Edits to a nanobody against a DUF3297 family protein

Target, a DUF3297 family protein from Rhizobacter sp.: MNEAKQAPDMPDRLSVDPRSPHHDAAVFEHEIGIRLNGKERFDVEEYCISEGWVKVPAGRALDRKGQPLTIKLKGKVEAFYR

Starting nanobody, numbered sequentially along the chain: EVQLAESGGGLVEPGGSLRLSCAASGRDILHLPMGWGRQAPGKQRELVATINGFNITKYVDSVKGRFTISRDNAKNTVYLQMNSLKPEDTAVYYCNAIFFYSPDYYDPSWGQGTQVTVSS

The predicted pose of the binder on its target:
């Protein structure tokens, strides 16, 4: 029986997409929050703290492969466990 | 365009449990914030739980601790586990997909709904 697990160090870069090299399933076992410029965002698909950006979808838009069209928003990125 | 099909509603006694399912098609929900709303007769629809691609969840206070939203990206499905049900939880429950254009502006897609009735 697993008890509450120790959270891994918060990655500098993290993606929701399990096919991304920046996906880390162990982080997703914990509740996290992501802020851009001090404001928490619910729509983030990927972040990078050191480079200072988040990727978010552009509404309903899809690319030619049928995947969400994303935009990169620059700013101060914070990621944290709740 | 995303299509949402809810199921799992029914009649249950107070204190009971139900698990709602929302099967999505037409679009992969992996990147998409999803949620559950409800509408009781004569009332406005209210959002009760949301979950995003990082499994970040939010709940309204009236269901916090009793309802749990979850997602299974492989099955393209979202769930709402409803425990300790009360008569005031009686409503049509709607799954939604949430399309953000900005932090303060989004466009939801709703399913057709599933009836939950909590009554003796």
């Amino acid at each position: 029986m697993n008890e509450a697990k120790q959270a891994p160090d918060m990655p500098d870069r993290l993606s929701v997409d399990p096919r991304s090299p920046h996906h880390d399933a162990a982080v997703f076992e914990h509740e996290i929050g992501i802020r851009l410029n001090g404001k928490e965002r619910f729509d983030v698909e990927e972040y990078c703290i050191s480079e200072g950006w988040v990727k978010v979808p552009a509404g309903r838009a899809l690319d030619r492969k049928g995947q969400p069209l994303t935009i990169k928003l620059k700013g101060k990125v914070e990621a944290f466990y709740r | 365009e995303v299509q949402l099909a809810e199921s799992g509603g029914g009649l249950v006694e107070p204190g009971g449990s139900l698990r709602l399912s929302c099967a999505a098609s037409g679009r992969d929900i992996l990147h998409l914030p999803m949620g559950w709303g409800r509408q009781a007769p004569g009332k406005q629809r209210e959002l009760v739980a949301t979950i995003n691609g990082f499994n970040i969840t939010k709940y309204v206070d009236s269901v916090k601790g009793r309802f749990t939203i979850s997602r299974d990206n492989a099955k393209n499905t979202v769930y709402l586990q409803m425990n300790s049900l009360k008569p005031e939880d009686t409503a049509v429950y709607y799954c939604n997909a949430i399309f953000f254009y900005s932090p303060d502006y989004y466009d939801p897609s709703w399913g057709q709904g599933t009836q939950v009735t909590v009554s003796s």

All structures and binding effects described here are computed, not measured.

Trial 1. The starting design, the first reference, receives R27D and N52M. R27 in CDR1 grazes target R60, L62 and P68, while N52 in CDR2 packs against target F42 and hydrogen-bonds to its backbone. Weaker binding is computed for the pair. No reliable pose emerges, and neither the charge reversal nor the loss of the amide can be singled out.

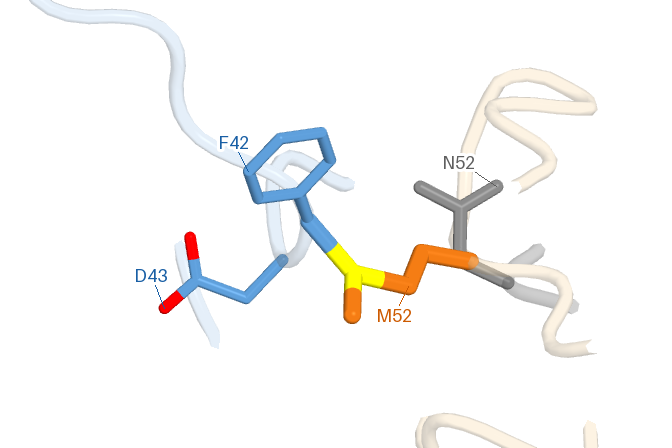
N52M beside target F42 and D43, with old side chains gray, new ones orange and target residues blue. Here and below, any dashes link polar atoms that lie close in one sampled model; the text follows the consensus of the predictions, so the two can differ.

Trial 2. The edits are L30R, G53P and Y105D. L30 rests on target P18, G53 brushes target V16 and F28, and Y105 in CDR3 has no steady partner. The variant is predicted to behave as a compromised binder. Its placement is uncertain, so contacts offer no explanation.

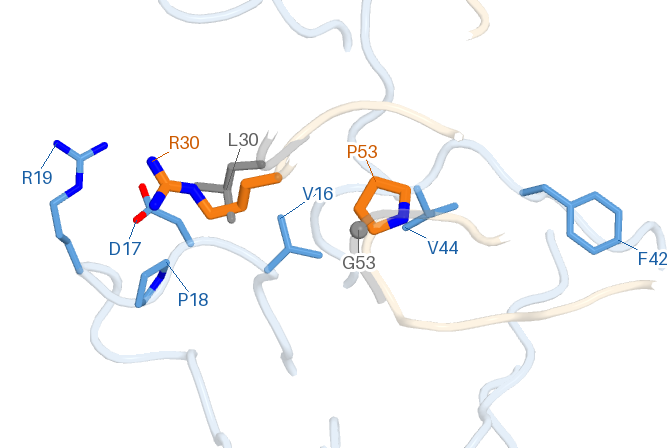
L30R and G53P near target V16, P18 and F42.

Trial 3. L30M accompanies F100Y. L30 contacts target P18, and F100 packs against target F42 and D43 and forms a backbone-to-backbone hydrogen bond with G59. The modelled grip neither tightens nor loosens appreciably, and the reference stays. M30 also reaches target D17, while Y100 reproduces the old contacts, probably because the aromatic ring is preserved.

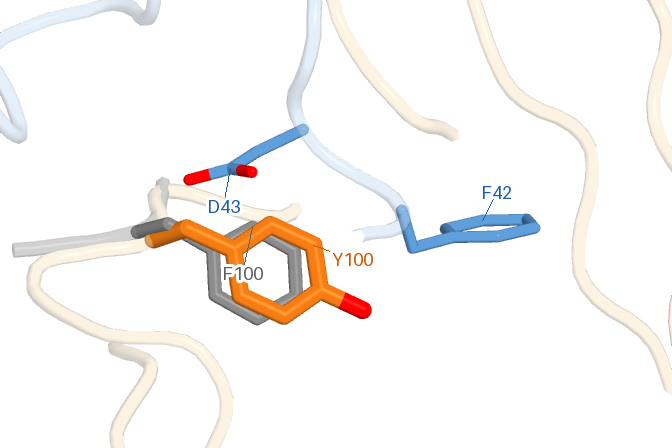
F100Y beside target F42 and D43.

Trial 4. I51T, F99Y, F100P and S109N come together. On the target, I51 grazes F42, F99 lies against G59 and R60, F100 engages F42, D43 and G59, and S109 hydrogen-bonds to R60. Of the two designs, the better predicted binder is the reference. The variant has no dependable pose. Proline removes both a ring and a backbone NH at position 100, a plausible but unisolated cause.

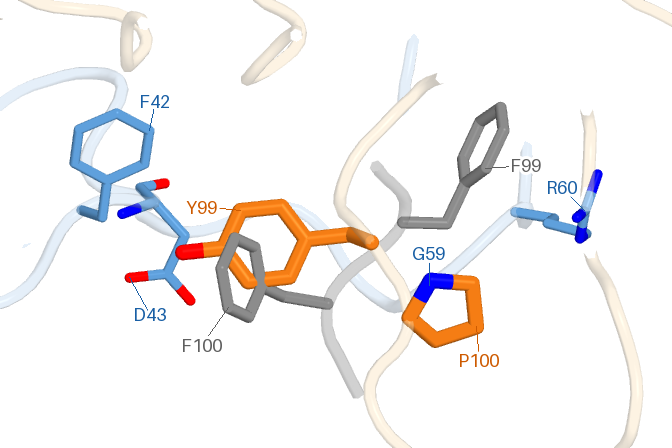
F100P and F99Y overlaid on the reference pose, near target F42, D43, G59 and R60.

Trial 5. T50I and F54Q alter CDR2. T50 touches target F42, and F54 sits among target L14, S15, V16, F28, I32, I34, V44 and E45. Following these edits, the nanobody is predicted to bind more weakly. It cannot be placed with confidence. Polar glutamine probably suits this largely hydrophobic pocket poorly, though T50I may contribute.

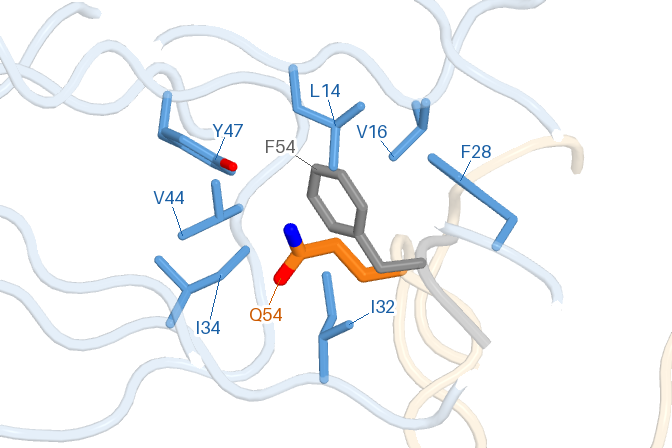
F54Q overlaid on the reference pose, among target L14, V16, F28, I32 and V44.

Trial 6. N55Y and I56A change neighboring CDR2 residues. N55 only skims target F28, whereas I56 packs against target I32 and F42. Much tighter binding is computed, and the variant becomes the reference. Y55 lies against target F28 and E31, while A56 makes only light contacts. Binder F54 trades target S15 for Y47 and gains a backbone hydrogen bond with I32. Binder P108 gains one to target R60, although D104 loses its salt bridge to target K39. A new ring beside a smaller neighbor may let the loop seat better, but the two edits cannot be credited separately.

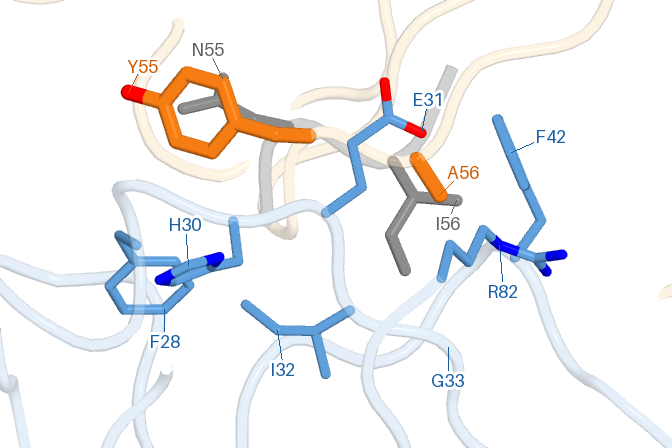
I56A and N55Y near target F28, E31, I32 and F42.

Trial 7. N52A is paired with G53P. N52 hydrogen-bonds to the backbone of target F42, and G53 lies lightly against target V16 and F28. The variant behaves in the model as a poorer binder. A52 still touches target F42 but loses the hydrogen bond, and P53 meets target D43 and V44. Binder R27, L30 and P33 gain contacts, while H31 loses target V16, D17 and P68. In this setting, the gains apparently fail to offset the losses.

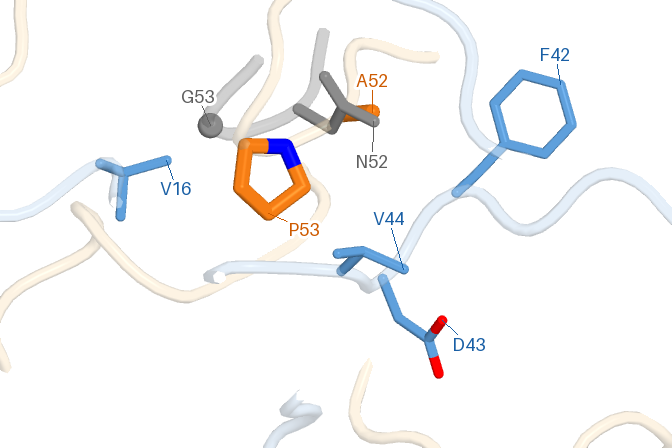
G53P and N52A near target V16, F42, D43 and V44.

Trial 8. L30R and N52A replace the leucine on target P18 and the asparagine bonded to target F42. The predicted grip loosens greatly. No trustworthy pose is found, leaving open whether the cause is either edit or their combination with the surrounding residues.

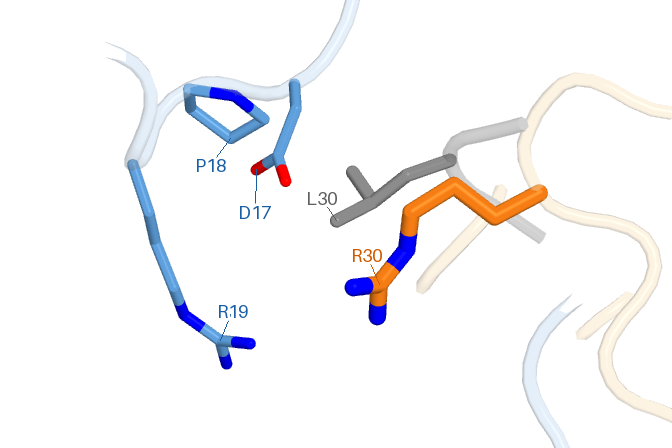
L30R near target D17, P18 and R19.

Trial 9. The edits are T57Y, F99L, Y101D and S102G. T57 grazes target E31 and F42, F99 covers target G59 and R60, Y101 also meets G59, and S102 brushes target D43. The reference is by far the better predicted binder of the two. The variant's position is unresolved. Removing two aromatic rings from CDR3 may strip useful packing from the target's G59 loop.

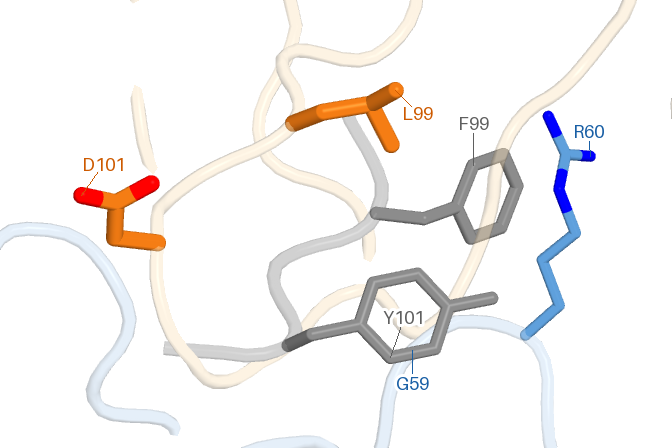
Y101D and F99L overlaid on the reference pose, beside target G59 and R60.

Trial 10. H31Y, S102T and P108Y are combined. H31 touches target V16, D17, E45 and P68 and hydrogen-bonds to E45. S102 skims target D43, and the backbone of P108 bonds to target R60. With these edits, the nanobody is predicted to bind more strongly, and all three enter the reference. Y31 packs against target V16, D17 and E45, now hydrogen-bonding to D17. Y108 keeps the backbone bond, and T102 has no steady contact. Elsewhere, binder R27 reaches target P68, L30 reaches target V16, and the T57 backbone bonds to target E31. The larger ring at 31 may help, but it is not isolated.

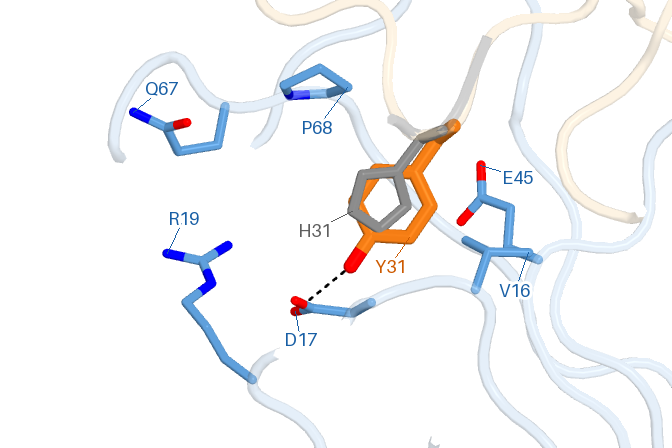
H31Y near target V16, D17, E45 and P68.

Trial 11. Y31H restores histidine alongside G53P. Y31 contacts target V16, D17 and E45, and G53 grazes target V16 and F28. The computed result is weaker binding. H31 hydrogen-bonds to target E45 again but loses D17, while P53 rests on target V16. This is consistent with tyrosine covering the patch better, although the proline confounds the comparison.

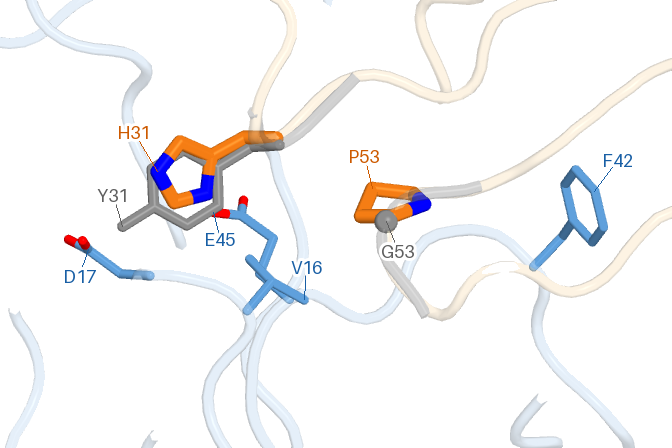
Y31H and G53P near target V16, D17, F42 and E45.

Trial 12. F54W accompanies S109Y. F54 fills the target's hydrophobic pocket, and S109 hydrogen-bonds to target R60. The variant is predicted to act as a severely compromised binder. W54 keeps the pocket contacts, adds target S15 and bonds to the backbone of target V44. Y109, however, only brushes R60, and binder T57 loses a hydrogen bond to target E31. The lost bonds or strain from the larger indole may outweigh the added contacts.

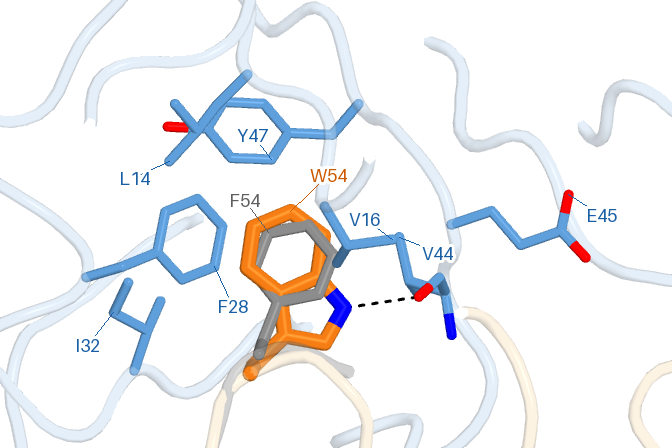
F54W among target L14, V16, F28, I32, V44 and Y47.

Trial 13. R27H, F100L and S109P replace residues that meet, respectively, target P68, the F42, D43 and G59 patch, and R60. The modelled grip loosens sharply. No credible pose results. Leucine lacks the flat ring shared by F100 and Y100, and proline lacks the serine hydroxyl, so either loss could matter.

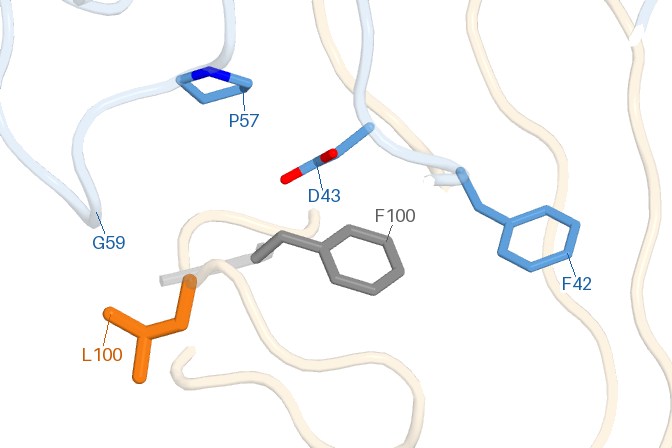
F100L near target F42, D43, P57 and G59.

Trial 14. The edits are G53L, F99I and Y108I. G53 lightly touches target V16 and F28, F99 packs against target G59 and R60, and the Y108 backbone bonds to R60. Between variant and reference, the prediction strongly favors the reference. Without a reliable pose, crowding by leucine and loss of the CDR3 rings remain conjectures.

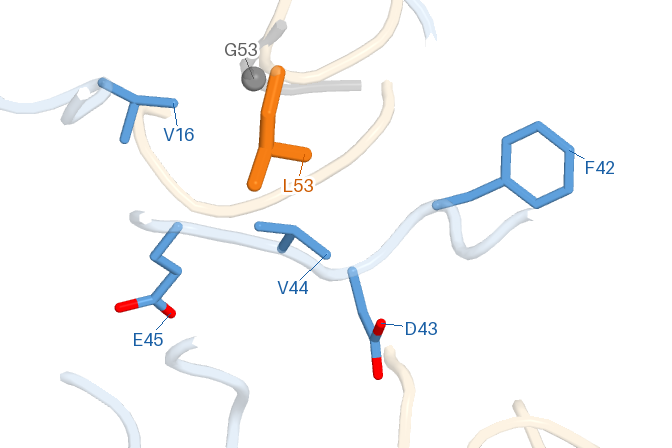
G53L near target V16, F42, D43 and V44.

Trial 15. Y31F, F99L, P103A and Y108K are made together. Y31 hydrogen-bonds to target D17, F99 and Y108 engage target R60, and P103 rests on target R41. Afterward, the nanobody is expected to bind far more weakly. The model cannot settle its position. Lysine near target R60 may be repelled, and F99 again loses its ring, so the missing hydroxyl at 31 cannot be assigned the blame.

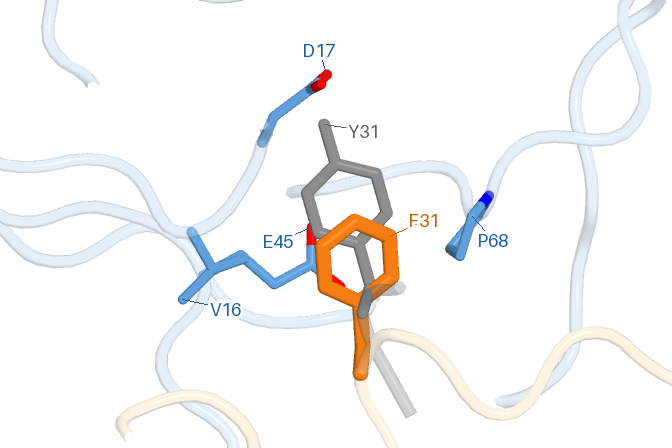
Y31F near target V16, D17, E45 and P68.

Trial 16. G53D, F54I, Y55D and Y101R are introduced. G53 grazes target V16 and F28, F54 occupies the pocket, Y55 lies on target F28, and Y101 on target G59. Much weaker binding is computed. The pose is indeterminate. Three aromatic rings disappear, and two carboxylates arrive near a hydrophobic site bordered by acidic target residues, all plausibly unfavorable.

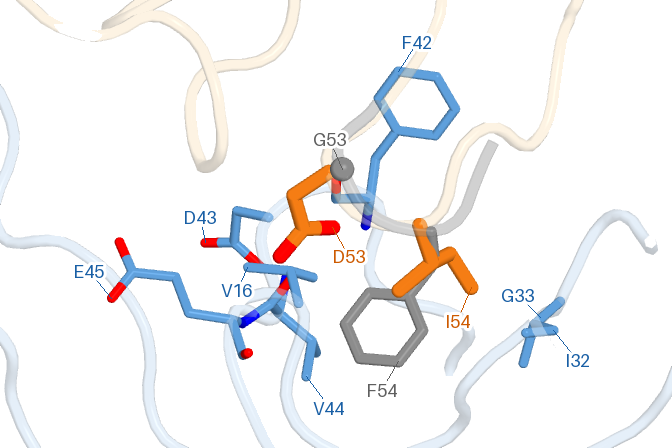
F54I and G53D overlaid on the reference pose, near target V16, I32, D43 and V44.

Trial 17. L30R, T50S, N52A and G53P are combined. L30 touches target V16, D17 and P18. T50 and N52 pack against target F42, with N52 bonding to its backbone, and G53 skims target V16 and F28. The variant is predicted to behave as an improved binder and becomes the reference. R30 keeps target V16 and P18, S50 and A52 both touch F42, and P53 makes only light contacts. The hydrogen bonds of N52 and Y31 disappear, but binder P33, F54 and P103 gain target D43, E46 and K39, respectively. Three of these edits appeared in variants that fared worse, so context seems to matter. Smaller side chains at both 50 and 52 may let the binder settle around target F42, though no trial isolates T50S.

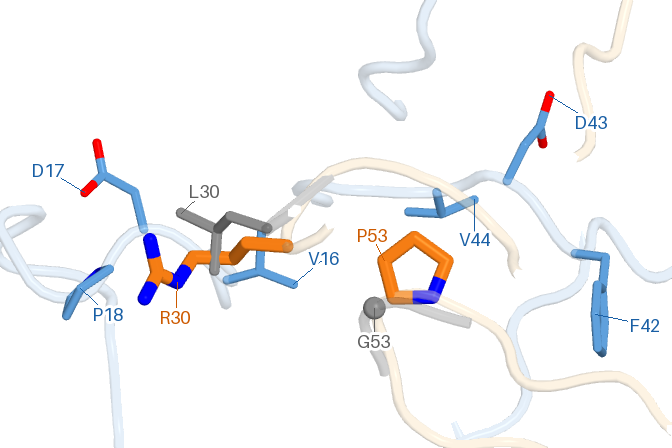
L30R and G53P near target V16, P18, F42 and V44.

Trial 18. The edits are F54V, Y55R and D107S. F54 fills the pocket, Y55 lies against target F28 and E31, and D107 forms a salt bridge with target R60. The predicted grip loosens markedly. No dependable pose is obtained. Valine probably underfills the pocket, while the other edits remove a ring and a charge pair.

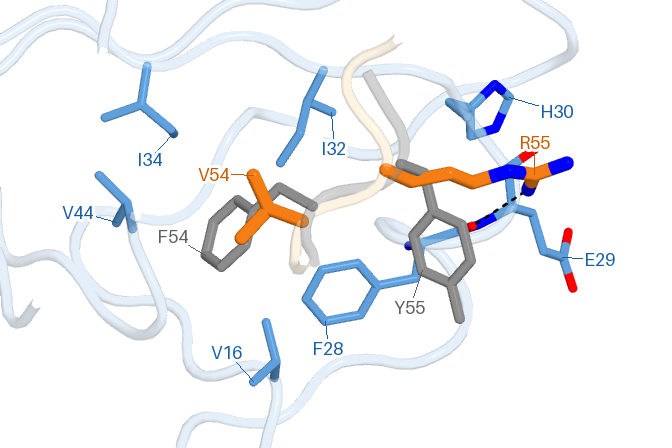
F54V and Y55R near target V16, F28, I32 and V44.

Trial 19. R30H, T57I and F99K are made together. R30 contacts target V16 and P18, T57 hydrogen-bonds to target E31, and F99 covers target G59 and R60. Of the two designs, the reference is much the better predicted binder. The variant cannot be placed reliably. Isoleucine lacks the threonine hydroxyl, and lysine brings positive charge toward target R60, either of which may be costly.

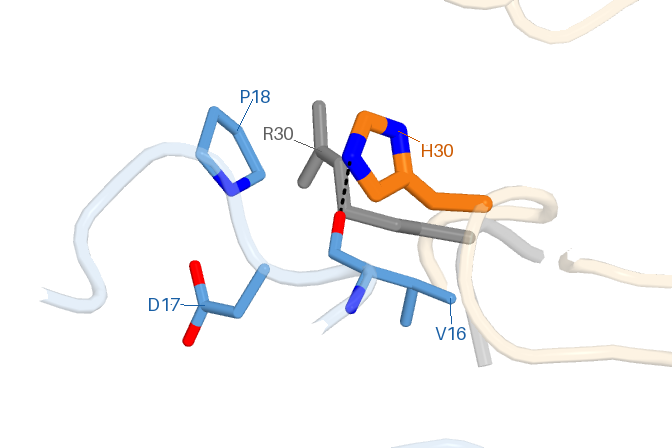
R30H beside target V16, D17 and P18.

The best design overall is that of trial 17, which has a confidently modelled interface and is predicted to bind far better than the start. It carries L30R, H31Y, T50S, N52A, G53P, N55Y, I56A, S102T and P108Y.

Final sequence: EVQLAESGGGLVEPGGSLRLSCAASGRDIRYLPMGWGRQAPGKQRELVASIAPFYATKYVDSVKGRFTISRDNAKNTVYLQMNSLKPEDTAVYYCNAIFFYTPDYYDYSWGQGTQVTVSS

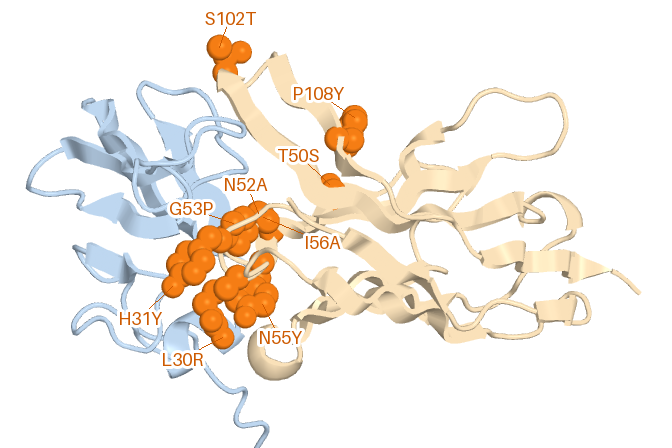
The final complex, with the target pale blue, the binder pale orange and side chains that differ from the start as orange spheres.

The predictions favor phenylalanine at binder position 54, in the pocket lined by target L14, V16, F28, I32, I34, V44 and Y47. Beside it they favor Y55 against target F28 and E31, a small residue at 56, and T57 hydrogen-bonding to target E31. In CDR1, Y31 covers target V16, D17 and E45. Small S50 and A52 suit target F42 in combination with R30 and P53, whereas subsets of these edits fared worse in earlier backgrounds.

In CDR3, the predictions favor aromatic rings at 99 to 101 against target F42, D43, G59 and R60, with either phenylalanine or tyrosine at 100. Acidic D104 and D107 pair with target K39 and R60, and the S109 hydroxyl also bonds to R60. The changes to avoid are replacing F54, removing the CDR3 rings, and removing the polar partners of target R60 or placing positive charge near it. Because every trial combines edits, these preferences are inferences from groups of changes.